# Reshaping a nanobody against a tRNA methyltransferase

The surface this nanobody covers is mostly helical, a patch of phenylalanines and isoleucines bordered by polar and charged side chains. It belongs to a tRNA methyltransferase from Bacillales, and the sequence used here may be just one domain of that protein.

The target: MKIFENIINHKVSTITTEELLKYAKQFQISINQTQAKQIANYLRGKQVNIFQDSERSKIIKEIAKIAGPDTAREVNKLFMQFTK

The starting nanobody: EVQLQASGGGLVQAGGSLRLSCAASGRTSGVLSMAWFRQAPGKEREFVTAILFFVGYTSYTDSVKGRFTISRDNAKNTVYLEMNSLKPEDTAVYYCATGYSLRGEAALRPDGLNYWGQGTQVTVSS

Here is the predicted structure of the unmutated complex.
Amino acid sequence: MKIFENIINHKVSTITTEELLKYAKQFQISINQTQAKQIANYLRGKQVNIFQDSERSKIIKEIAKIAGPDTAREVNKLFMQFTK
Amino acid sequence: EVQLQASGGGLVQAGGSLRLSCAASGRTSGVLSMAWFRQAPGKEREFVTAILFFVGYTSYTDSVKGRFTISRDNAKNTVYLEMNSLKPEDTAVYYCATGYSLRGEAALRPDGLNYWGQGTQVTVSS
């Protein structure tokens, strides 16, 4: 049952700026191109497991630094919903 | 708040083909997966196939591998089920369903899916 988790985590670690902007628009999350580039650079190559609370929390903390706490809160709500 | 409309069913001879469509409307922004299930008379609803939108990953039950293909049109919030080499055993009501989870195993179970469409009847004659 972890095959799907591995596929999702791999996609997160290879996500592009353009893909991030696309998903932000889809989920009505406010980020600009500069912020999306910074987030994508942070995620690239880190082998993050978004299904683990501590690793997910590190990502949310970095998003708060890059895009502010309100954006991070919205992203956290989506992560919590999507990883149940 | 998501409405699903399944279409494309019908009567076809064994060895034939059909294309089913499932169109989503309403609040579709959080929809992360779509799945097809089927139910033959007197049987439980069974998993046929699913697609996970974030990664484009697809899963098929063993009995349809190589014959059925699920695909998605992102612009229309629509998934398709191409069914080839149909067998009488494929006769069932086909249901599409959607879910909000990134966990692929949620799309394999009826209770992991949030919204269900009306079924479309597929009948394969021998």

Every structure and every effect on binding described here is computed, not measured. Residues are numbered sequentially along each chain, not by an antibody scheme. Each mutant changes the nanobody and is built from, and compared with, the best design so far.

## 1. What comes of changing serine 101 to tryptophan and glutamate 105 to valine?

In the binder's CDR3 loop, Ser101 hydrogen-bonds to the backbone of target Phe82, while Glu105 sits near the like-charged target Glu5. The pair is predicted to be damaging, leaving no reliable bound arrangement. Tryptophan may be too bulky here, though neither change is tested alone.

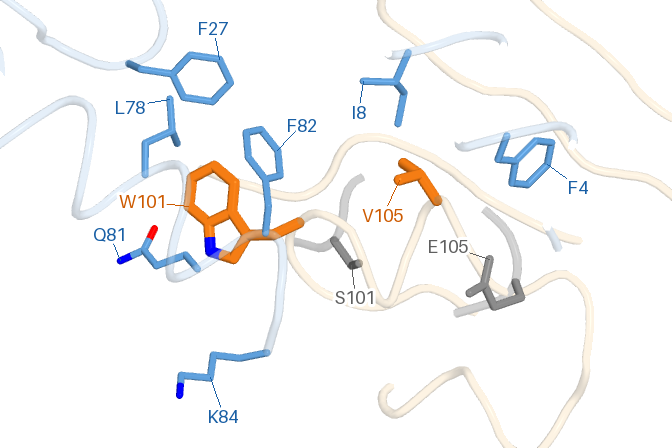
Serine 101 to tryptophan and glutamate 105 to valine near target Phe4, Gln81 and Phe82, with old side chains gray, new ones orange and target residues blue. Throughout, dashed lines are the polar contacts of just the one model drawn; the description keeps to bonds found in a majority of the models.

## 2. How about tyrosine 57 to proline with leucine 102 to phenylalanine?

Tyr57, in CDR2, rests on target Phe4 and Ile7. Leu102 nestles among target Ile8, Phe51 and Phe82, sharing a backbone hydrogen bond with the last. The prediction is that these changes are damaging, and the complex becomes uncertain. Proline could distort its loop, or phenylalanine could crowd its neighbors.

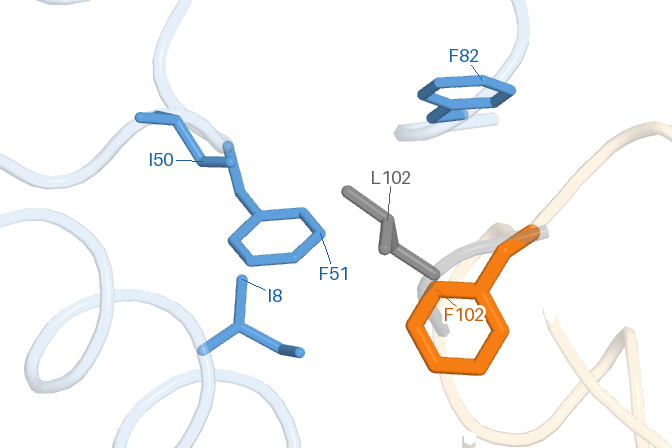
Leucine 102 to phenylalanine, overlaid on the earlier design's pose, with target Ile8, Phe51 and Phe82.

## 3. What follows from arginine 103 to tyrosine and glutamate 105 to lysine?

Arg103, in CDR3, forms a salt bridge with target Glu5, the acid near Glu105. It also lies against target Phe51, Thr83 and Lys84, hydrogen-bonding to the backbone of the latter two. This mutant is predicted to be damaging, with no dependable placement on the target. Any attraction between lysine and Glu5 apparently cannot compensate.

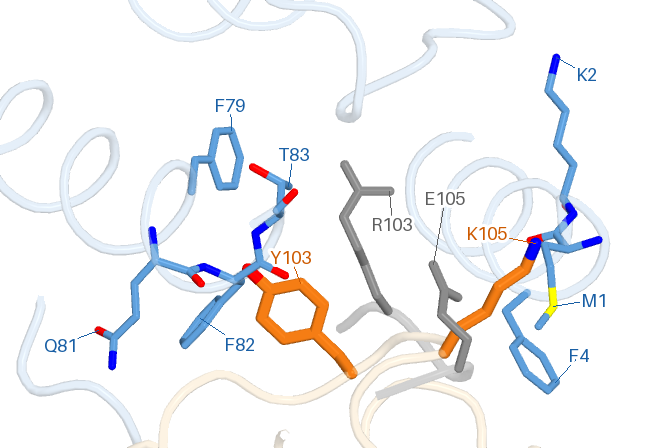
Arginine 103 to tyrosine and glutamate 105 to lysine, overlaid on the earlier pose, with target Phe4, Phe82 and Thr83.

## 4. What does arginine 103 to aspartate do?

This reverses the charge facing target Glu5. It is predicted to be damaging, and no convincing complex emerges. Aspartate probably repels Glu5 and falls short of the backbone that arginine reaches.

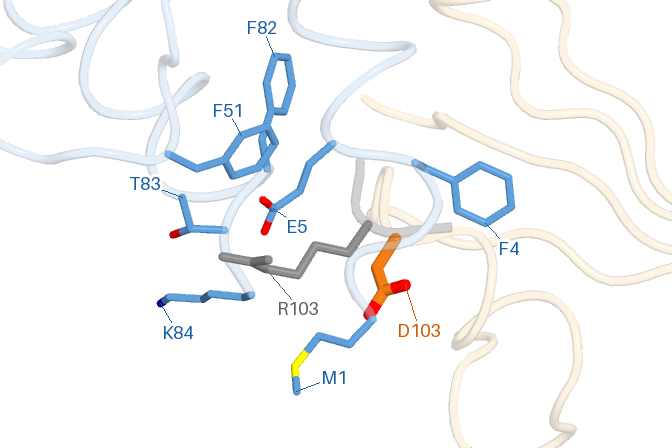
Arginine 103 to aspartate, with target Glu5, Thr83 and Lys84.

## 5. And serine 101 to tyrosine?

Serine's small hydroxyl-bearing side chain reaches the backbone of target Phe82. Tyrosine is predicted to be damaging, leaving the binding geometry unresolved. As with tryptophan, a large ring may not fit so near the target's main chain.

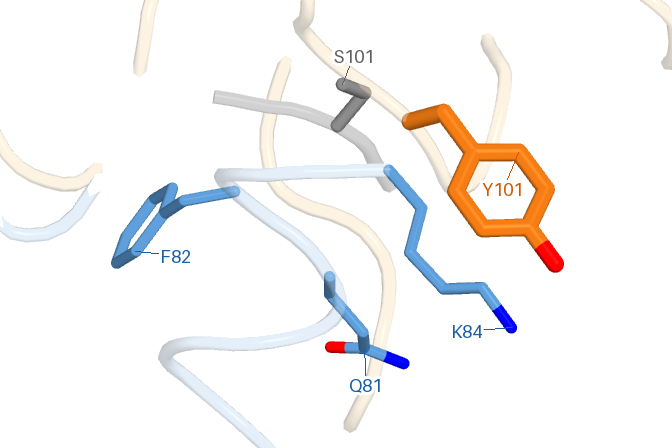
Serine 101 to tyrosine, with target Gln81, Phe82 and Lys84.

## 6. How does arginine 103 to threonine fare?

A short, neutral side chain replaces the one spanning target Glu5, Thr83 and Lys84. The change is predicted to be damaging, again without a trustworthy complex. Even with no repulsion, losing arginine's reach and charge appears costly.

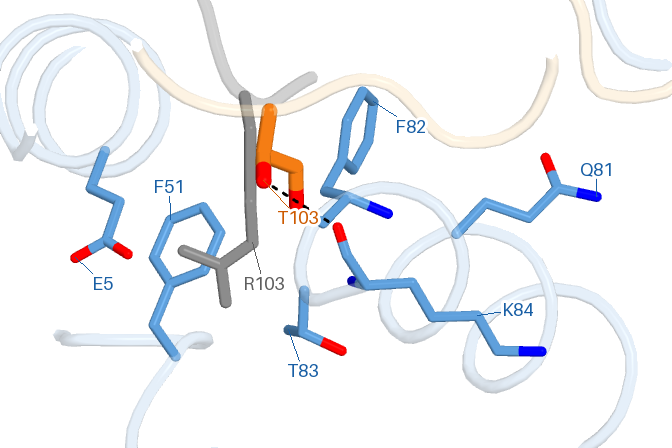
Arginine 103 to threonine, with target Glu5, Phe51, Thr83 and Lys84.

## 7. What about tyrosine 100 to arginine with glycine 104 to leucine?

Both CDR3 residues make only glancing contact, Tyr100 with target Gln81 and Phe82, and Gly104 with target Phe4. Together the changes are predicted to be damaging. No clear bound structure results, so the contacts cannot say why.

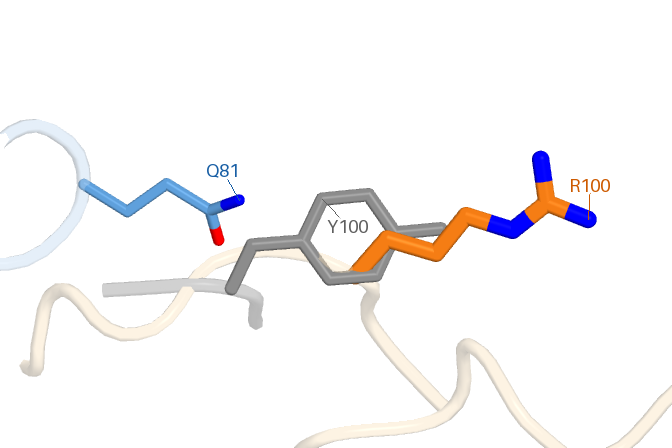
Tyrosine 100 to arginine, with target Gln81.

## 8. What happens with leucine 32 to isoleucine?

Leu32, in CDR1, leans on target Phe82. Its isomer is predicted to be tolerated, with little net effect. Ile32 adds contact with target Phe27, but binder Ser29 and Ser101 lose their hydrogen bonds, which may cancel the gain. Leucine stays.

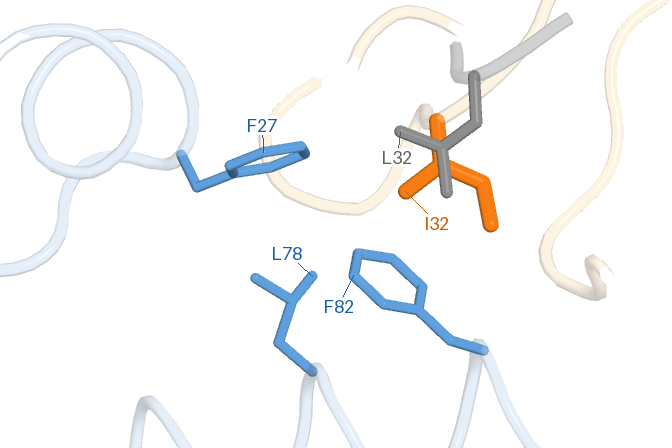
Leucine 32 to isoleucine, with target Phe27, Leu78 and Phe82.

## 9. What of tyrosine 57 to asparagine plus leucine 102 to valine?

Tyr57 covers target Phe4 and Ile7, and Leu102 meets target Ile8, Phe51 and Phe82. Shrinking both is predicted to be tolerated, though it brings no advance and is not kept. The binder shifts: Asn57 retains Ile7, while Val102 touches Phe4 and Phe51 and keeps the backbone bond to Phe82. New contacts from binder Ala50 and Leu52 may offset the losses.

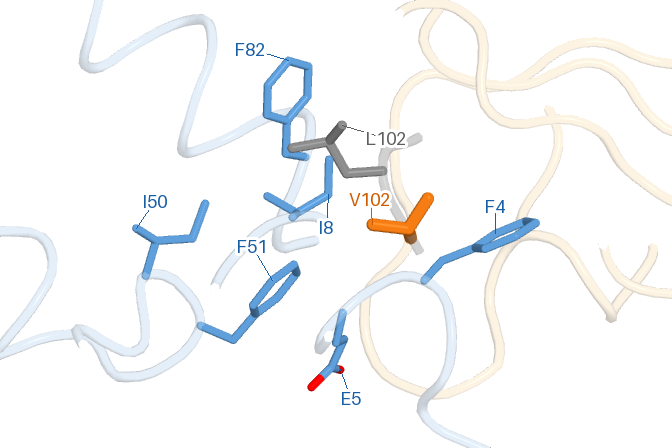
Leucine 102 to valine, with target Phe4, Ile8, Phe51 and Phe82.

## 10. What comes of tyrosine 100 to isoleucine and glycine 104 to glutamate?

Tyr100 only grazes target Gln81 and Phe82, as Gly104 does target Phe4. This pair is predicted to be advantageous, and both changes carry forward. Ile100 settles against Gln81, while Glu104 lies on Phe4 and hydrogen-bonds to the backbone of target Ile3 and Phe4. Exposed amides at the start of a helix often welcome a carboxylate, but either change could account for the gain.

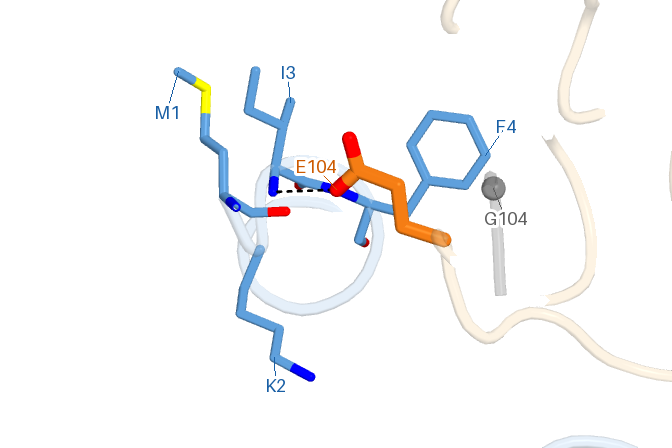
Glycine 104 to glutamate, with target Lys2, Ile3 and Phe4.

## 11. What does glycine 30 to serine do?

Gly30, in CDR1, just brushes target Phe27. Serine is predicted to be tolerated, making no real difference, and is not adopted. Its contact is equally faint, suggesting a peripheral position.

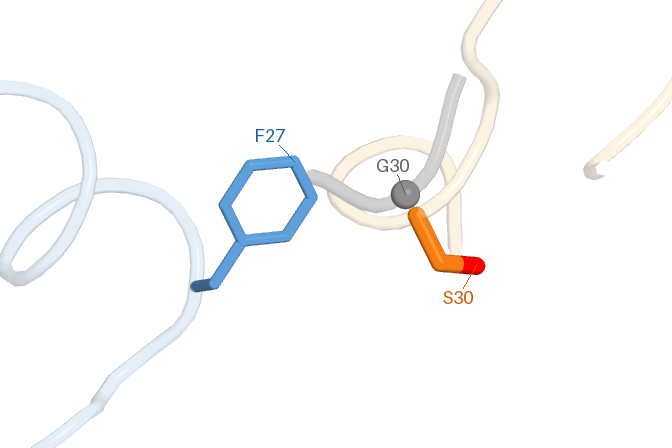
Glycine 30 to serine, with target Phe27.

## 12. And serine 29 to phenylalanine?

Ser29, also in CDR1, hydrogen-bonds through its backbone to target Gln26. The swap is predicted to be tolerated without improving matters, so serine remains. Phe29 lies against target Gln26 and Phe27, perhaps trading the hydrogen bond for packing of similar value.

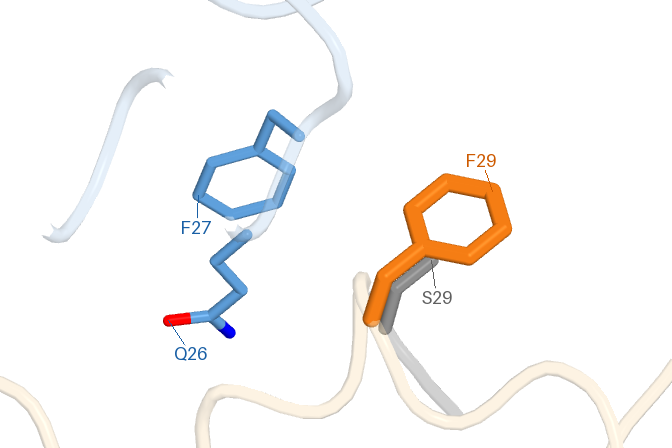
Serine 29 to phenylalanine, with target Gln26 and Phe27.

## 13. How do phenylalanine 54 to tyrosine and leucine 102 to valine fare?

Phe54, in CDR2, sits against target Ile8, Lys11 and Tyr23, with a backbone hydrogen bond to Tyr23. Leu102 contacts target Ile8, Phe51 and Phe82. The combination is predicted to be damaging, and no credible complex forms. Valine was tolerated in mutant 9, so suspicion falls on tyrosine, although the backgrounds differ.

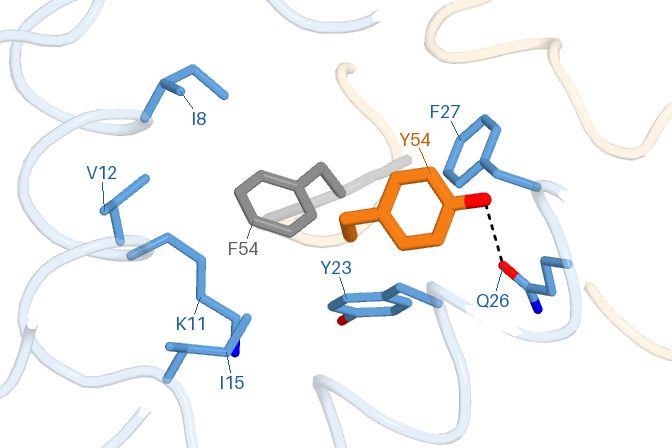
Phenylalanine 54 to tyrosine, with target Ile8, Lys11, Val12 and Tyr23.

## 14. What follows from valine 31 to alanine?

Val31, in CDR1, has no consistent contact with the target. Trimming it is predicted to be strongly advantageous, and this mutant becomes the best design so far. The backbone of Ala31 hydrogen-bonds to target Gln26, and binder Phe54 gains target Val12, though it loses its hydrogen bond to Tyr23 and binder Tyr57 loses some packing. A smaller side chain may let the loop seat better, but the contacts hardly explain so large a gain.

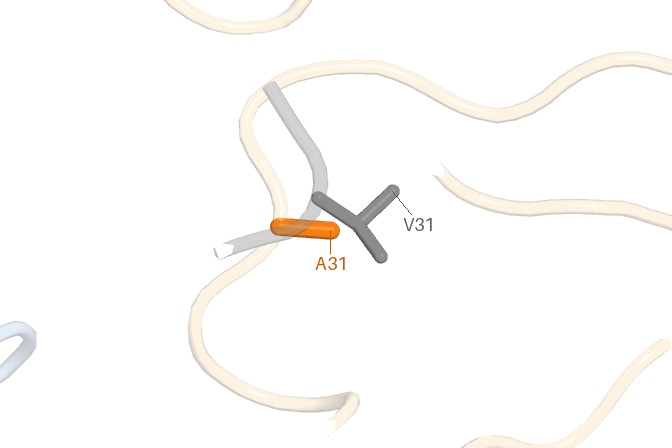
Valine 31 to alanine, with no target residue near enough to be drawn.

## 15. What about serine 29 to aspartate with glutamate 104 to glutamine?

By now Ser29 only skims target Gln26, and Glu104 rests on target Phe4. These changes are predicted to be damaging. Asp29 grazes target Phe27, and Gln104 adds hydrogen bonds to target Ile3, Phe4 and Glu5. However, binder Arg103 loses its salt bridge and Ala31 its bond to Gln26, which may outweigh the additions.

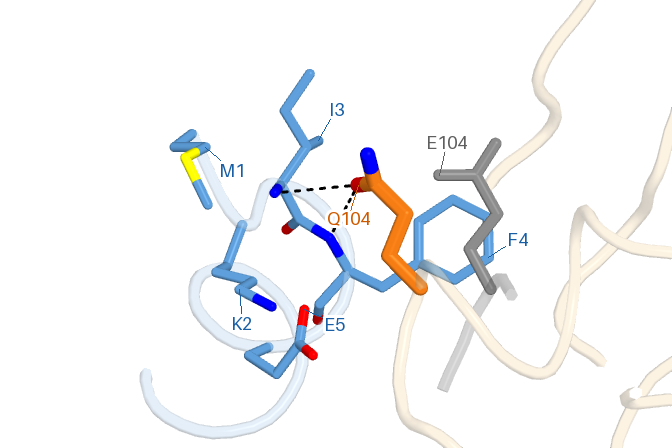
Glutamate 104 to glutamine, with target Ile3, Phe4 and Glu5.

## 16. What happens with serine 29 to tyrosine and leucine 102 to tryptophan?

Ser29 lightly touches target Gln26, while Leu102 fits against target Ile8 and Phe82. Enlarging both is predicted to be severely damaging. Yet Tyr29 makes a backbone hydrogen bond to Gln26, and Trp102 additionally reaches target Ile50, Phe51 and Phe79, so lost contacts are no explanation. Since position 29 tolerated a ring in mutant 12, crowding at 102 is the likelier cause.

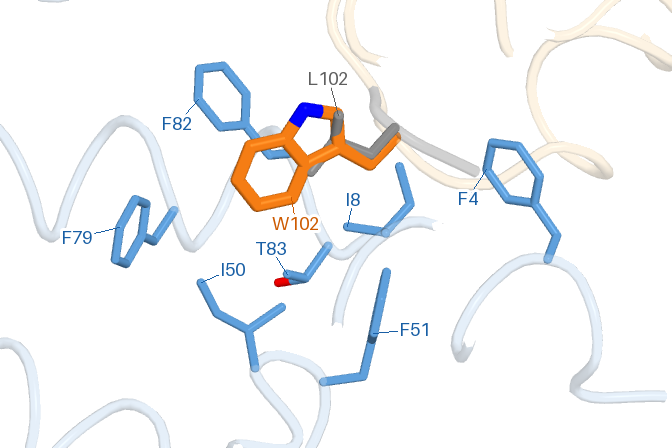
Leucine 102 to tryptophan, with target Ile8, Ile50, Phe51, Phe79 and Phe82.

## 17. How does leucine 32 to methionine fare?

Leu32 now touches both target Phe27 and Phe82. Methionine is predicted to be advantageous and is kept. It holds both contacts and extends to target Tyr23. A flexible, unbranched chain probably fits among these rings better than leucine or isoleucine, and sulfur pairs well with aromatics.

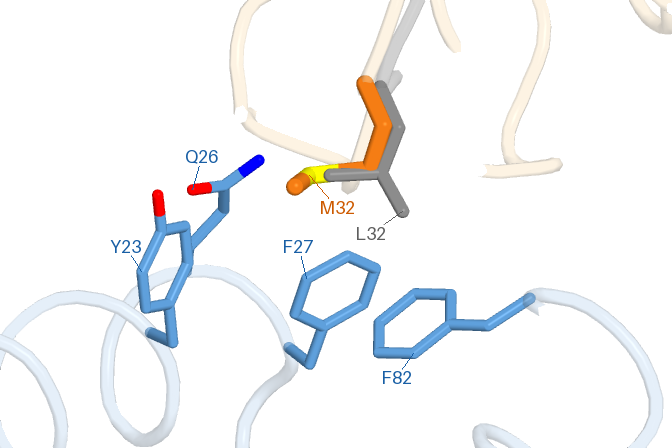
Leucine 32 to methionine, with target Tyr23, Phe27 and Phe82.

## 18. What comes of isoleucine 100 to valine and arginine 103 to leucine?

Ile100 now lies against target Phe27, Gln81 and Phe82, and Arg103 links target Glu5 with the backbone of Thr83 and Lys84. The prediction for this pair is severely damaging. Val100 retains only faint contact, while Leu103 keeps arginine's packing but none of its polar bonds. Both may contribute, and the latter loss fits the earlier results at 103.

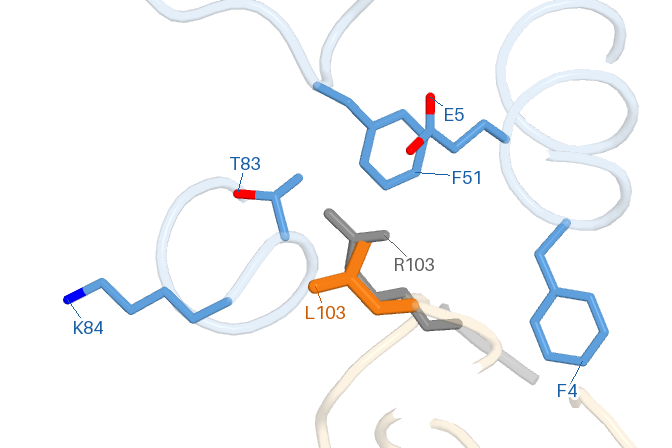
Arginine 103 to leucine, with target Glu5, Phe51, Thr83 and Lys84.

## 19. What does phenylalanine 54 to tyrosine do alone?

Phe54 is tucked among target Ile8, Lys11, Val12 and Tyr23. Adding a hydroxyl is predicted to be severely damaging. Tyr54 leaves Ile8, Lys11 and Val12, instead lying against target Tyr23 and Phe27 and hydrogen-bonding to Tyr23 and Gln26. Binder Ala31 and Met32 also lose contacts. The hydroxyl probably suits the greasy site poorly, displacing the ring and disturbing CDR1.

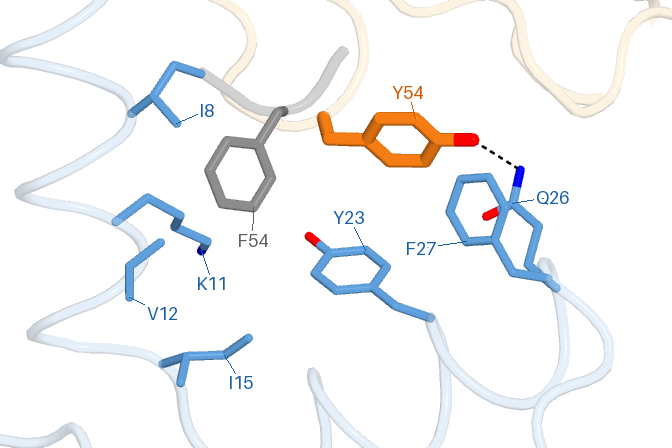
Phenylalanine 54 to tyrosine, with target Ile8, Val12, Tyr23, Gln26 and Phe27.

## What this target wants from a binder

The best design overall is mutant 17, which combines valine 31 to alanine, leucine 32 to methionine, tyrosine 100 to isoleucine and glycine 104 to glutamate. It is predicted to bind far better than the start, with a confidently modelled interface.

Its sequence: EVQLQASGGGLVQAGGSLRLSCAASGRTSGAMSMAWFRQAPGKEREFVTAILFFVGYTSYTDSVKGRFTISRDNAKNTVYLEMNSLKPEDTAVYYCATGISLREEAALRPDGLNYWGQGTQVTVSS

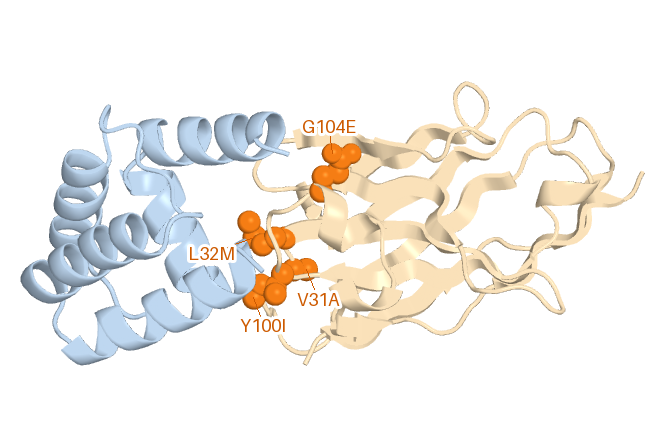
The final complex, with the target pale blue, the binder pale orange and the changed side chains as orange spheres.

The predictions favor a hydrophobic center held by precise polar contacts. In CDR2, binder Phe54 fills the site by target Ile8 and Val12, while Leu52, Val55 and Tyr57 cover target Phe4. In CDR1, they favor small alanine at 31, whose backbone meets target Gln26, and flexible methionine at 32 among the target's rings. Binder positions 29 and 30 seem more forgiving.

In CDR3, they favor small, polar Ser101 and a modest aliphatic side chain at 102, both hydrogen-bonding to the backbone of target Phe82, and Arg103 bridging target Glu5 and the end of the target chain. Ile100 and Glu104 are favored as a pair.

The predictions argue against replacing Arg103, adding a hydroxyl at 54, or placing large rings at 101 and probably 102. Extra contacts alone do not make a better modelled binder.